# Nanobody design review: Pseudomonas aeruginosa TrfB

The target was the TrfB transcriptional repressor protein domain-containing protein from Pseudomonas aeruginosa.

Target sequence: MTEEQFSALAELMRLRGGPGQDAARLVLVNGLKPTEAARQTGITPQAVNKTLSSCRRGIELAKRVFT

Starting nanobody, numbered sequentially along the chain: QVQLQESGGGLVEAGGSLRLSCLGSGLTFSSLAMGWFRQAPGKEREFVASISSSGSRTNYADSVKGRFTISRDNAKNTVYLQMSSLKPEDTAVYYCAGARDGIPAVWGQGTQVTVSS

Structure prediction before any mutation:
């Protein structure tokens, strides 16, 4: 996805920033592997995957309501 | 890059009507699916209505179906939300959103709608 799309998704989901959001951006916008995003942001791969799961649920909802 | 600006909000008595407008700037407005969301104080932003890029398909939240109508005029880069039979529960900040490939890409700043009893 684009940076603009990630920012709009984060607004819809009420993400407040932080290393989890930064890691999710690295994966979804920049194409990094979750383990590398965890390394660059200083959080666990488990924390990265939790934020990614939230983002993917938000994407699924958005795709249902926009036709 | 697209930017969105909402207008048409205000104070209205229950049972009344308002029409919201969302003006888009940028060359890709007609390629975006568009939607309206709303957010009341202390609540999450919720879906209200959406319209496909061509205008051929629309979708509504159950709470507004039959009372609200979304439409668009791609020549004017504008999306409308005609609201009727307004209830105090419709009180919120209303946001326009544009989506590409089903993913939100841009939000407007919001317009306040207040429905008094």
């Amino acid at each position: 996805m684009t940076e603009e799309q990630f920012s709009a998704l984060a607004e819809l989901m009420r993400l407040r920033g932080g290393p989890g959001q930064d890691a999710a951006r690295l994966v979804l916008v920049n194409g990094l592997k979750p383990t590398e995003a965890a390394r660059q942001t200083g959080i666990t791969p488990q924390a990265v995957n939790k934020t990614l799961s939230s983002c993917r649920r938000g994407i699924e909802l958005a795709k249902r309501v926009f036709t | 890059q697209v930017q969105l600006q909402e207008s048409g909000g205000g104070l209205v008595e229950a049972g009344g009507s308002l029409r919201l407008s969302c003006l888009g700037s940028g060359l890709t407005f007609s390629s975006l699916a568009m939607g309206w969301f709303r957010q009341a104080p202390g609540k999450e932003r919720e879906f209200v209505a959406s319209i496909s890029s061509s205008g051929s398909r629309t979708n509504y939240a159950d709470s507004v179906k039959g009372r609200f109508t979304i439409s668009r005029d791609n020549a004017k880069n504008t999306v409308y939300l005609q609201m009727s039979s307004l209830k105090p529960e419709d009180t919120a900040v209303y946001y326009c959103a544009g989506a590409r490939d089903g993913i939100p890409a841009v939000w407007g700043q919001g317009t306040q709608v207040t429905v008094s009893s």

Every structure and outcome here was predicted by computer, and nothing was measured in a lab.

## 1. Ala33Pro

The Ala33Pro variant's predicted interaction lost strength against the starting design. Ala33, in the binder's CDR1, only grazed target Phe66, whereas proline packed against it. The added contact does not explain the loss, though proline's rigid backbone may have suited the loop poorly. Alanine stayed.

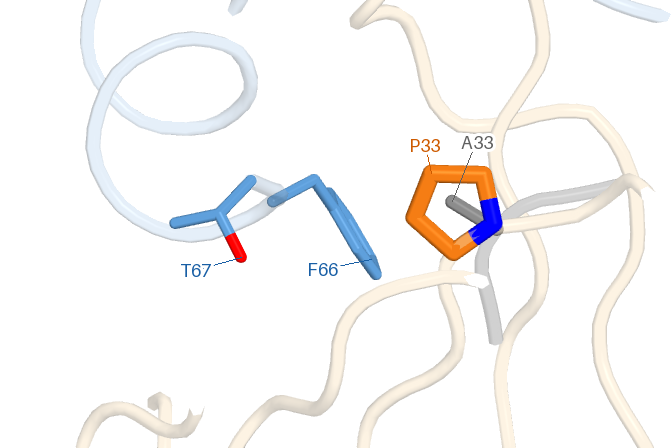
Ala33Pro beside target Phe66 and Thr67, with the old side chain in gray, the new one in orange and target residues in blue. Only one of the repeated predictions is pictured each time, with dashes for its possible hydrogen bonds; only those that persist from model to model count as bonds in the text.

## 2. Gly102Leu

Gly102Leu was flagged for a large predicted loss of affinity relative to the starting design. Gly102, in CDR3, lay lightly against target Ala62, Lys63 and Phe66, and with leucine no reliable complex emerged. The loop probably needed glycine's small size or backbone freedom here.

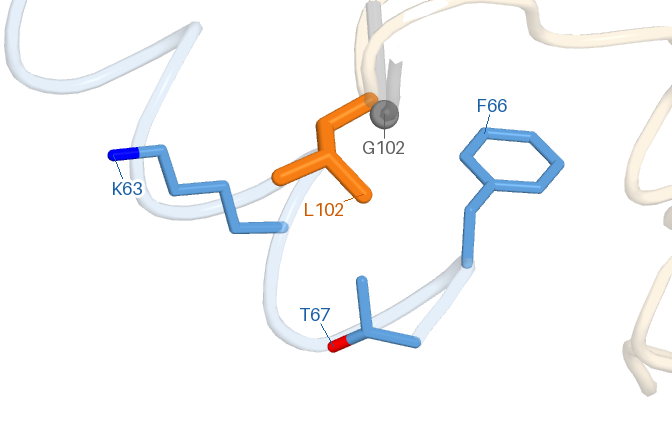
Gly102Leu with target Lys63, Phe66 and Thr67.

## 3. Asp101Glu

The Asp101Glu variant's predicted affinity seemed far lower than the starting design's. Asp101, in CDR3, had only brushed target Lys63, yet glutamate left the binder without a dependable placement. Since the charge was preserved, aspartate's shorter reach may have mattered, perhaps in shaping the loop.

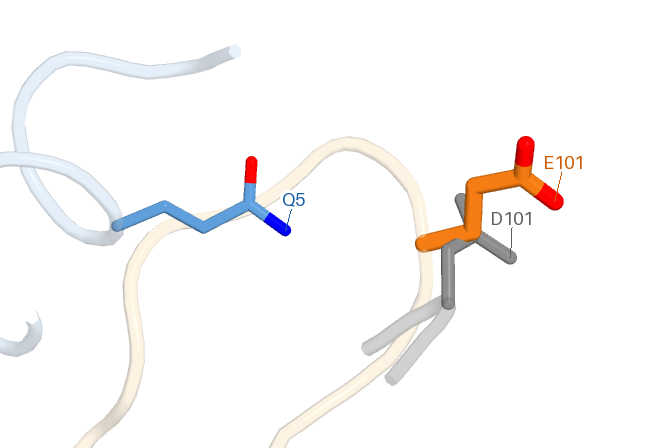
Asp101Glu laid onto the earlier design's pose, with target Gln5.

## 4. Ile103Leu

After Ile103Leu, the modelled interface was plausibly more stable than the starting design's. Ile103, in CDR3, had packed against target Gln5, Ile59 and Lys63. Leucine kept those contacts and reached target Met1, while binder Arg100 gained a salt bridge to target Glu4. Branching farther from the backbone probably let leucine cover this patch better. This variant became the best design so far.

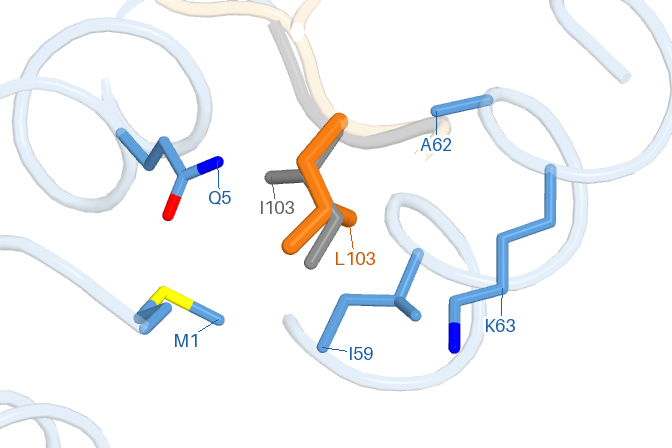
Ile103Leu with target Met1, Gln5, Ile59, Ala62 and Lys63.

## 5. Pro104Tyr

Pro104Tyr essentially cut predicted binding to far below that of the best design so far. Pro104, in CDR3, had rested on target Ala8 and Ala62, while the tyrosine variant had no convincing binding mode. A large ring with a polar tip probably fitted badly against these small, nonpolar helix residues.

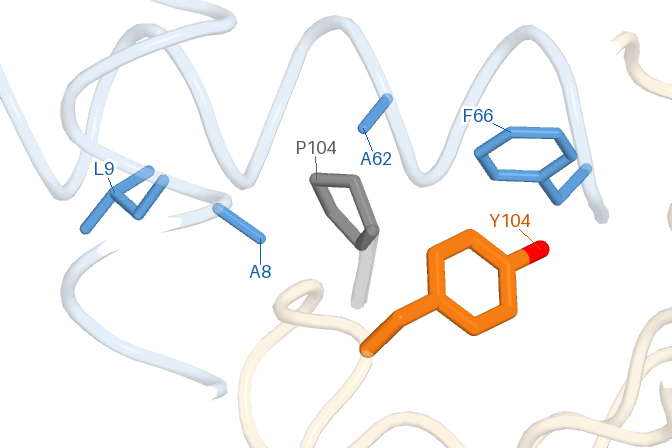
Pro104Tyr with target Ala8, Leu9, Ala62 and Phe66.

## 6. Asp101Tyr

The Asp101Tyr variant's computed interaction was much weaker than that of the best design so far. Aspartate again made only a glancing contact with target Lys63, and tyrosine gave no trustworthy pose. Both a similar and a dissimilar replacement had now fared badly, suggesting a structural role that the target contacts did not reveal.

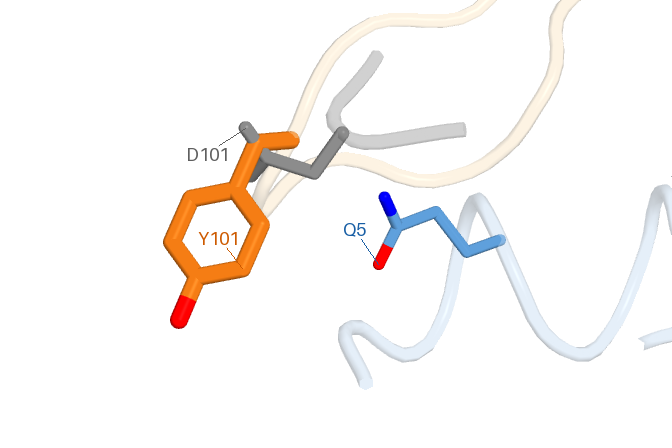
Asp101Tyr overlaid on the earlier design's pose, with target Gln5.

## 7. Ala99Met

Ala99Met raised a flag for a steep drop in predicted affinity from the best design so far. Ala99, in CDR3, had packed against target Phe66, but the methionine variant could not be placed with confidence. Although methionine often pairs well with aromatic rings, there was probably room here for little more than a methyl group.

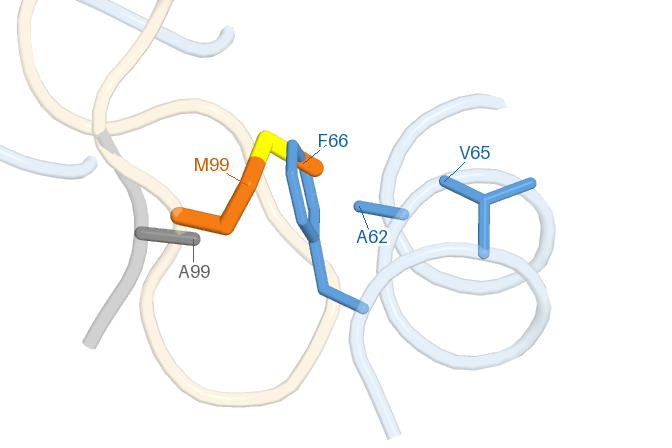
Ala99Met laid onto the earlier design's pose, with target Ala62, Val65 and Phe66.

## 8. Ala33Leu

The Ala33Leu variant appeared to have far lower predicted affinity than the best design so far. In this background Ala33 already packed against target Phe66, and leucine left the complex uncertain. Taken with the proline result, this suggested that CDR1 had little space for anything larger than alanine beside the ring.

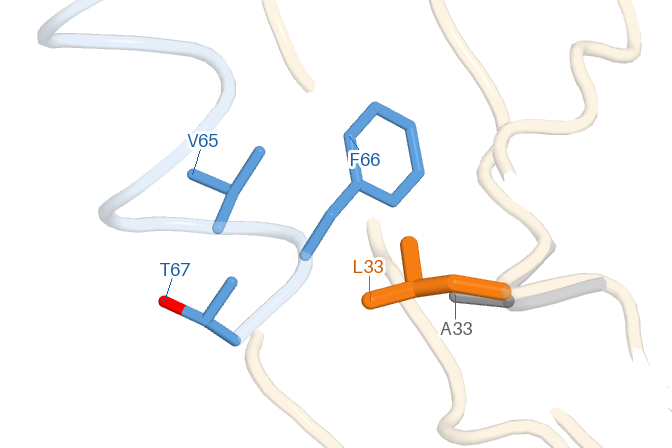
Ala33Leu overlaid on the earlier design's pose, with target Val65, Phe66 and Thr67.

## 9. Arg57Pro

With Arg57Pro, the predicted interface was much less stable than in the best design so far. Arg57, in CDR2, had hydrogen-bonded to the backbone of target Thr67, and the proline variant found no reliable pose. The mutation removed that bond, but it also constrained the binder's backbone and may have distorted CDR2.

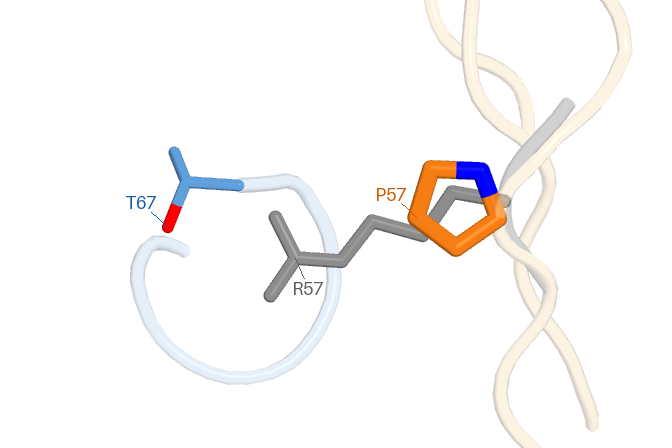
Arg57Pro laid onto the earlier design's pose, with target Thr67.

## 10. Gly102Leu with Leu103 present

The basic effect of Gly102Leu, now made in the best design so far, was to reduce predicted binding sharply. Glycine had formed a backbone-to-backbone hydrogen bond with target Lys63, which leucine traded for packing against target Ala62 and Lys63.

The changes spread. Binder Arg100 lost its salt bridge to target Glu4 and its backbone hydrogen bond to target Gln5. Binder Ser50 shifted its packing from target Phe66 to Val65, binder Phe47 picked up target Leu61, and binder Arg45 came close to the like-charged target Arg14. The added bulk apparently pushed the nanobody out of register.

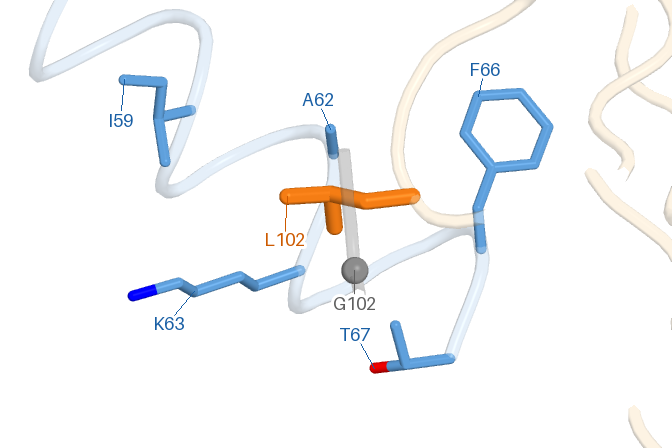
Gly102Leu with target Ile59, Ala62, Lys63, Phe66 and Thr67.

## 11. Asn59Lys

The Asn59Lys variant's predicted interaction gained strength over the best design so far. Asn59, in CDR2, had hydrogen-bonded to the backbone of target Val65. Lysine instead bonded to the backbone of target Arg64 and Thr67 while packing against Val65. Carbonyls exposed at the C-terminal end of a helix suit a positive group, which probably favored the long lysine. The mutation was carried forward alongside Leu103.

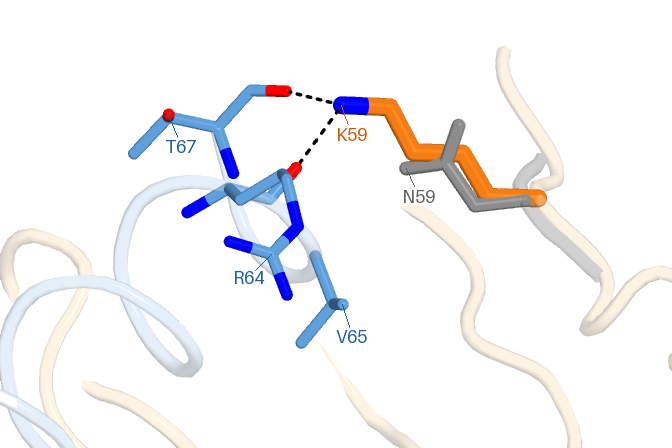
Asn59Lys with target Arg64, Val65 and Thr67.

## 12. Ser50Leu

Ser50Leu was flagged for a large predicted affinity loss against the best design so far. Ser50, in CDR2, had hydrogen-bonded to the backbone of target Val65 and packed against target Phe66. With leucine there was no convincing complex. It lacked serine's hydroxyl and probably also crowded the ring.

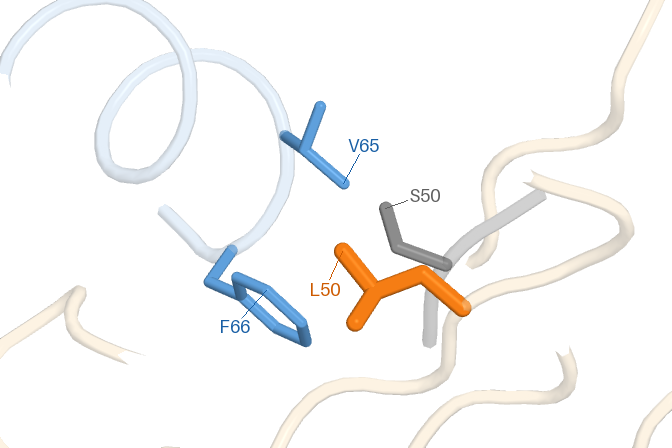
Ser50Leu with target Val65 and Phe66.

## 13. Pro104Ile

The Pro104Ile variant seemingly had higher predicted affinity than the best design so far. Isoleucine kept proline's contacts with target Ala8 and Ala62 and added target Phe66, although binder Lys43 lost a backbone hydrogen bond to target Arg14. A medium aliphatic side chain probably filled a hydrophobic space that was too tight for tyrosine. Ile104 joined Lys59 and Leu103 in the best design so far.

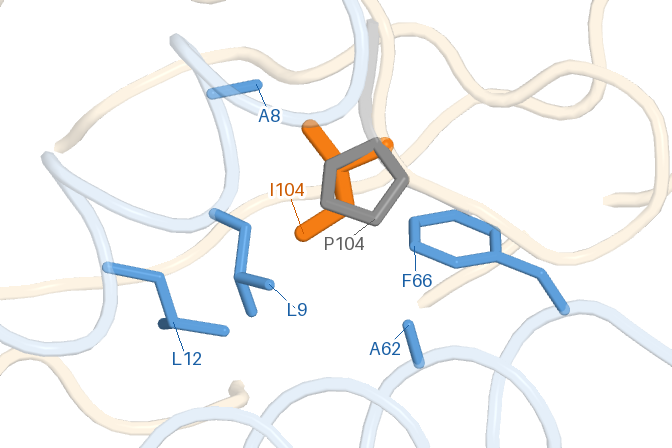
Pro104Ile with target Ala8, Leu9, Leu12, Ala62 and Phe66.

## 14. Leu103Gly

After Leu103Gly, the modelled interface was plausibly less stable than in the best design so far. Leucine had packed against target Met1, Gln5 and Ile59, whereas glycine merely skimmed target Gln5 and Ala62. Losing that nonpolar coverage was the likely cost, and leucine stayed.

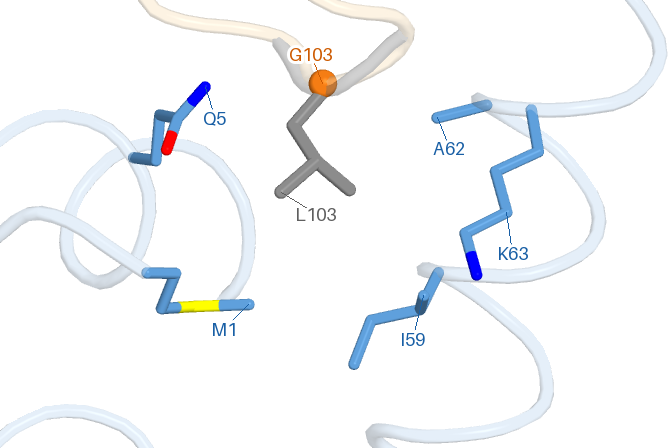
Leu103Gly with target Met1, Gln5, Ile59, Ala62 and Lys63.

## 15. Gly35Trp

Gly35Trp essentially left predicted binding far weaker than in the best design so far. Gly35, in CDR1, had made only faint contact with target Phe66, and tryptophan yielded no dependable pose. The indole probably took up space that the target's ring needed.

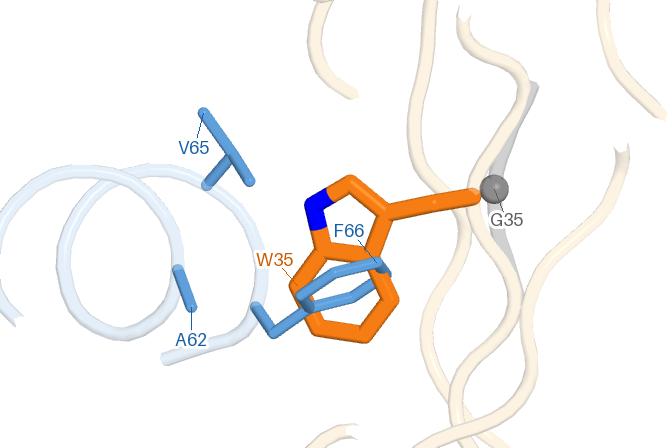
Gly35Trp laid onto the earlier design's pose, with target Ala62, Val65 and Phe66.

## 16. Leu103Ile

The Leu103Ile variant's computed interaction lost strength against the best design so far. The restored isoleucine packed only against target Gln5, giving up target Met1 and Ile59, and binder Arg100 lost its backbone hydrogen bond to Gln5. Leucine was thus preferred over its isomer in both backgrounds, pointing to shape as well as hydrophobicity.

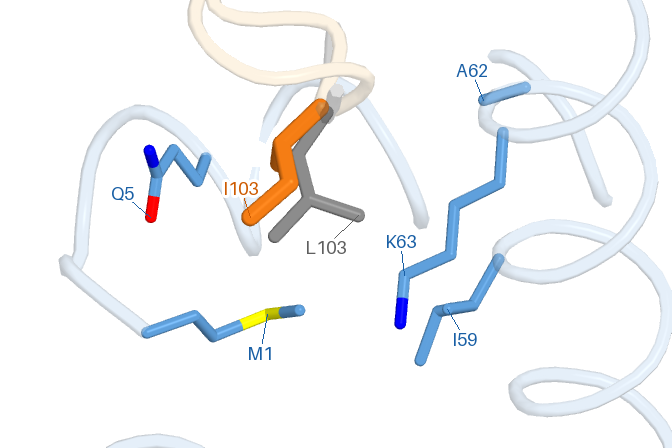
Leu103Ile with target Met1, Gln5, Ile59, Ala62 and Lys63.

## 17. Arg57Gly

Arg57Gly registered as roughly neutral for predicted affinity against the best design so far. Arg57 by now only brushed target Thr67, and glycine made no consistent target contact. The side chain seemed dispensable here, so the earlier proline result more likely reflected backbone strain, though the backgrounds differed. Arginine was kept.

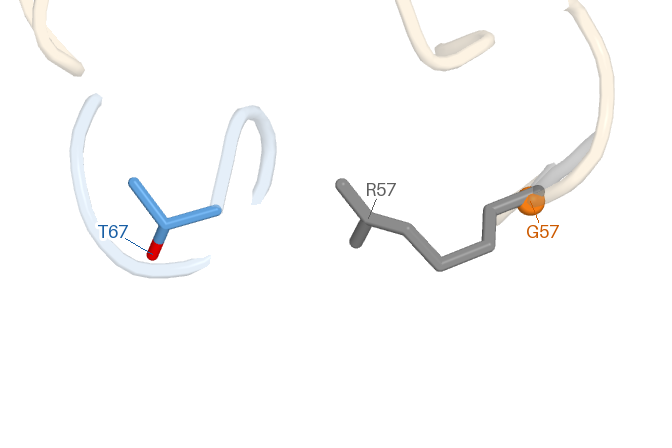
Arg57Gly with target Thr67.

## The resulting design

The best design overall was the variant from trial 13, carrying Asn59Lys, Ile103Leu and Pro104Ile. Its interface was modelled with confidence, and its predicted binding was far better than the starting design's.

Final sequence: QVQLQESGGGLVEAGGSLRLSCLGSGLTFSSLAMGWFRQAPGKEREFVASISSSGSRTKYADSVKGRFTISRDNAKNTVYLQMSSLKPEDTAVYYCAGARDGLIAVWGQGTQVTVSS

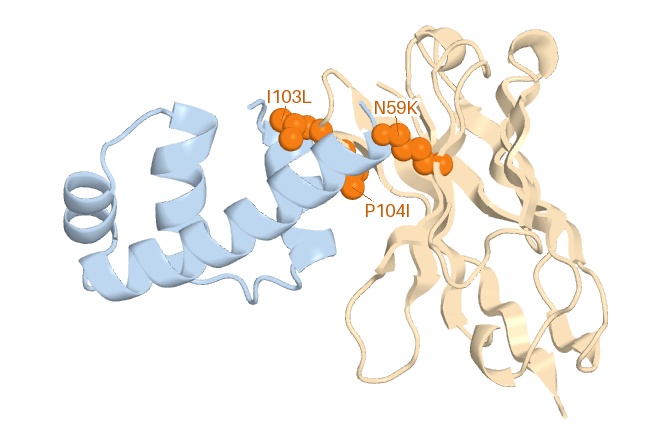
The whole final complex, with the target in pale blue, the binder in pale orange and side chains that differ from the start as orange spheres.

## What this target wants from a binder

The predictions favored a snug hydrophobic seat for target Phe66, lined by binder Ala33, Phe37, Ser50, Ala99 and Ile104. Small residues were preferred at binder positions 33, 35, 50 and 99, where every enlargement tried lowered predicted binding.

In CDR3, they favored shape-matched aliphatic side chains: leucine at 103 against target Met1, Gln5 and Ile59, and isoleucine at 104 against target Ala8, Ala62 and Phe66. Glycine at 102 allowed a backbone hydrogen bond to target Lys63, and aspartate was preferred at 101 despite its scant contact.

At the target's C-terminus, they favored hydrogen-bond donors facing the backbone, with binder Ser50 reaching Val65 and binder Lys59 reaching Arg64 and Thr67. The framework also contributed, though it was never varied: binder Arg45 formed a salt bridge with target Glu11, binder Phe47 packed against target Val65, and binder Trp107 lay across target Ala8, Glu11 and Leu12.

The predictions argued against crowding target Phe66, and against proline at binder position 33 or 57, bulk at 102 and tyrosine at 104. They rewarded modest changes that extended existing contacts while leaving the close fit intact.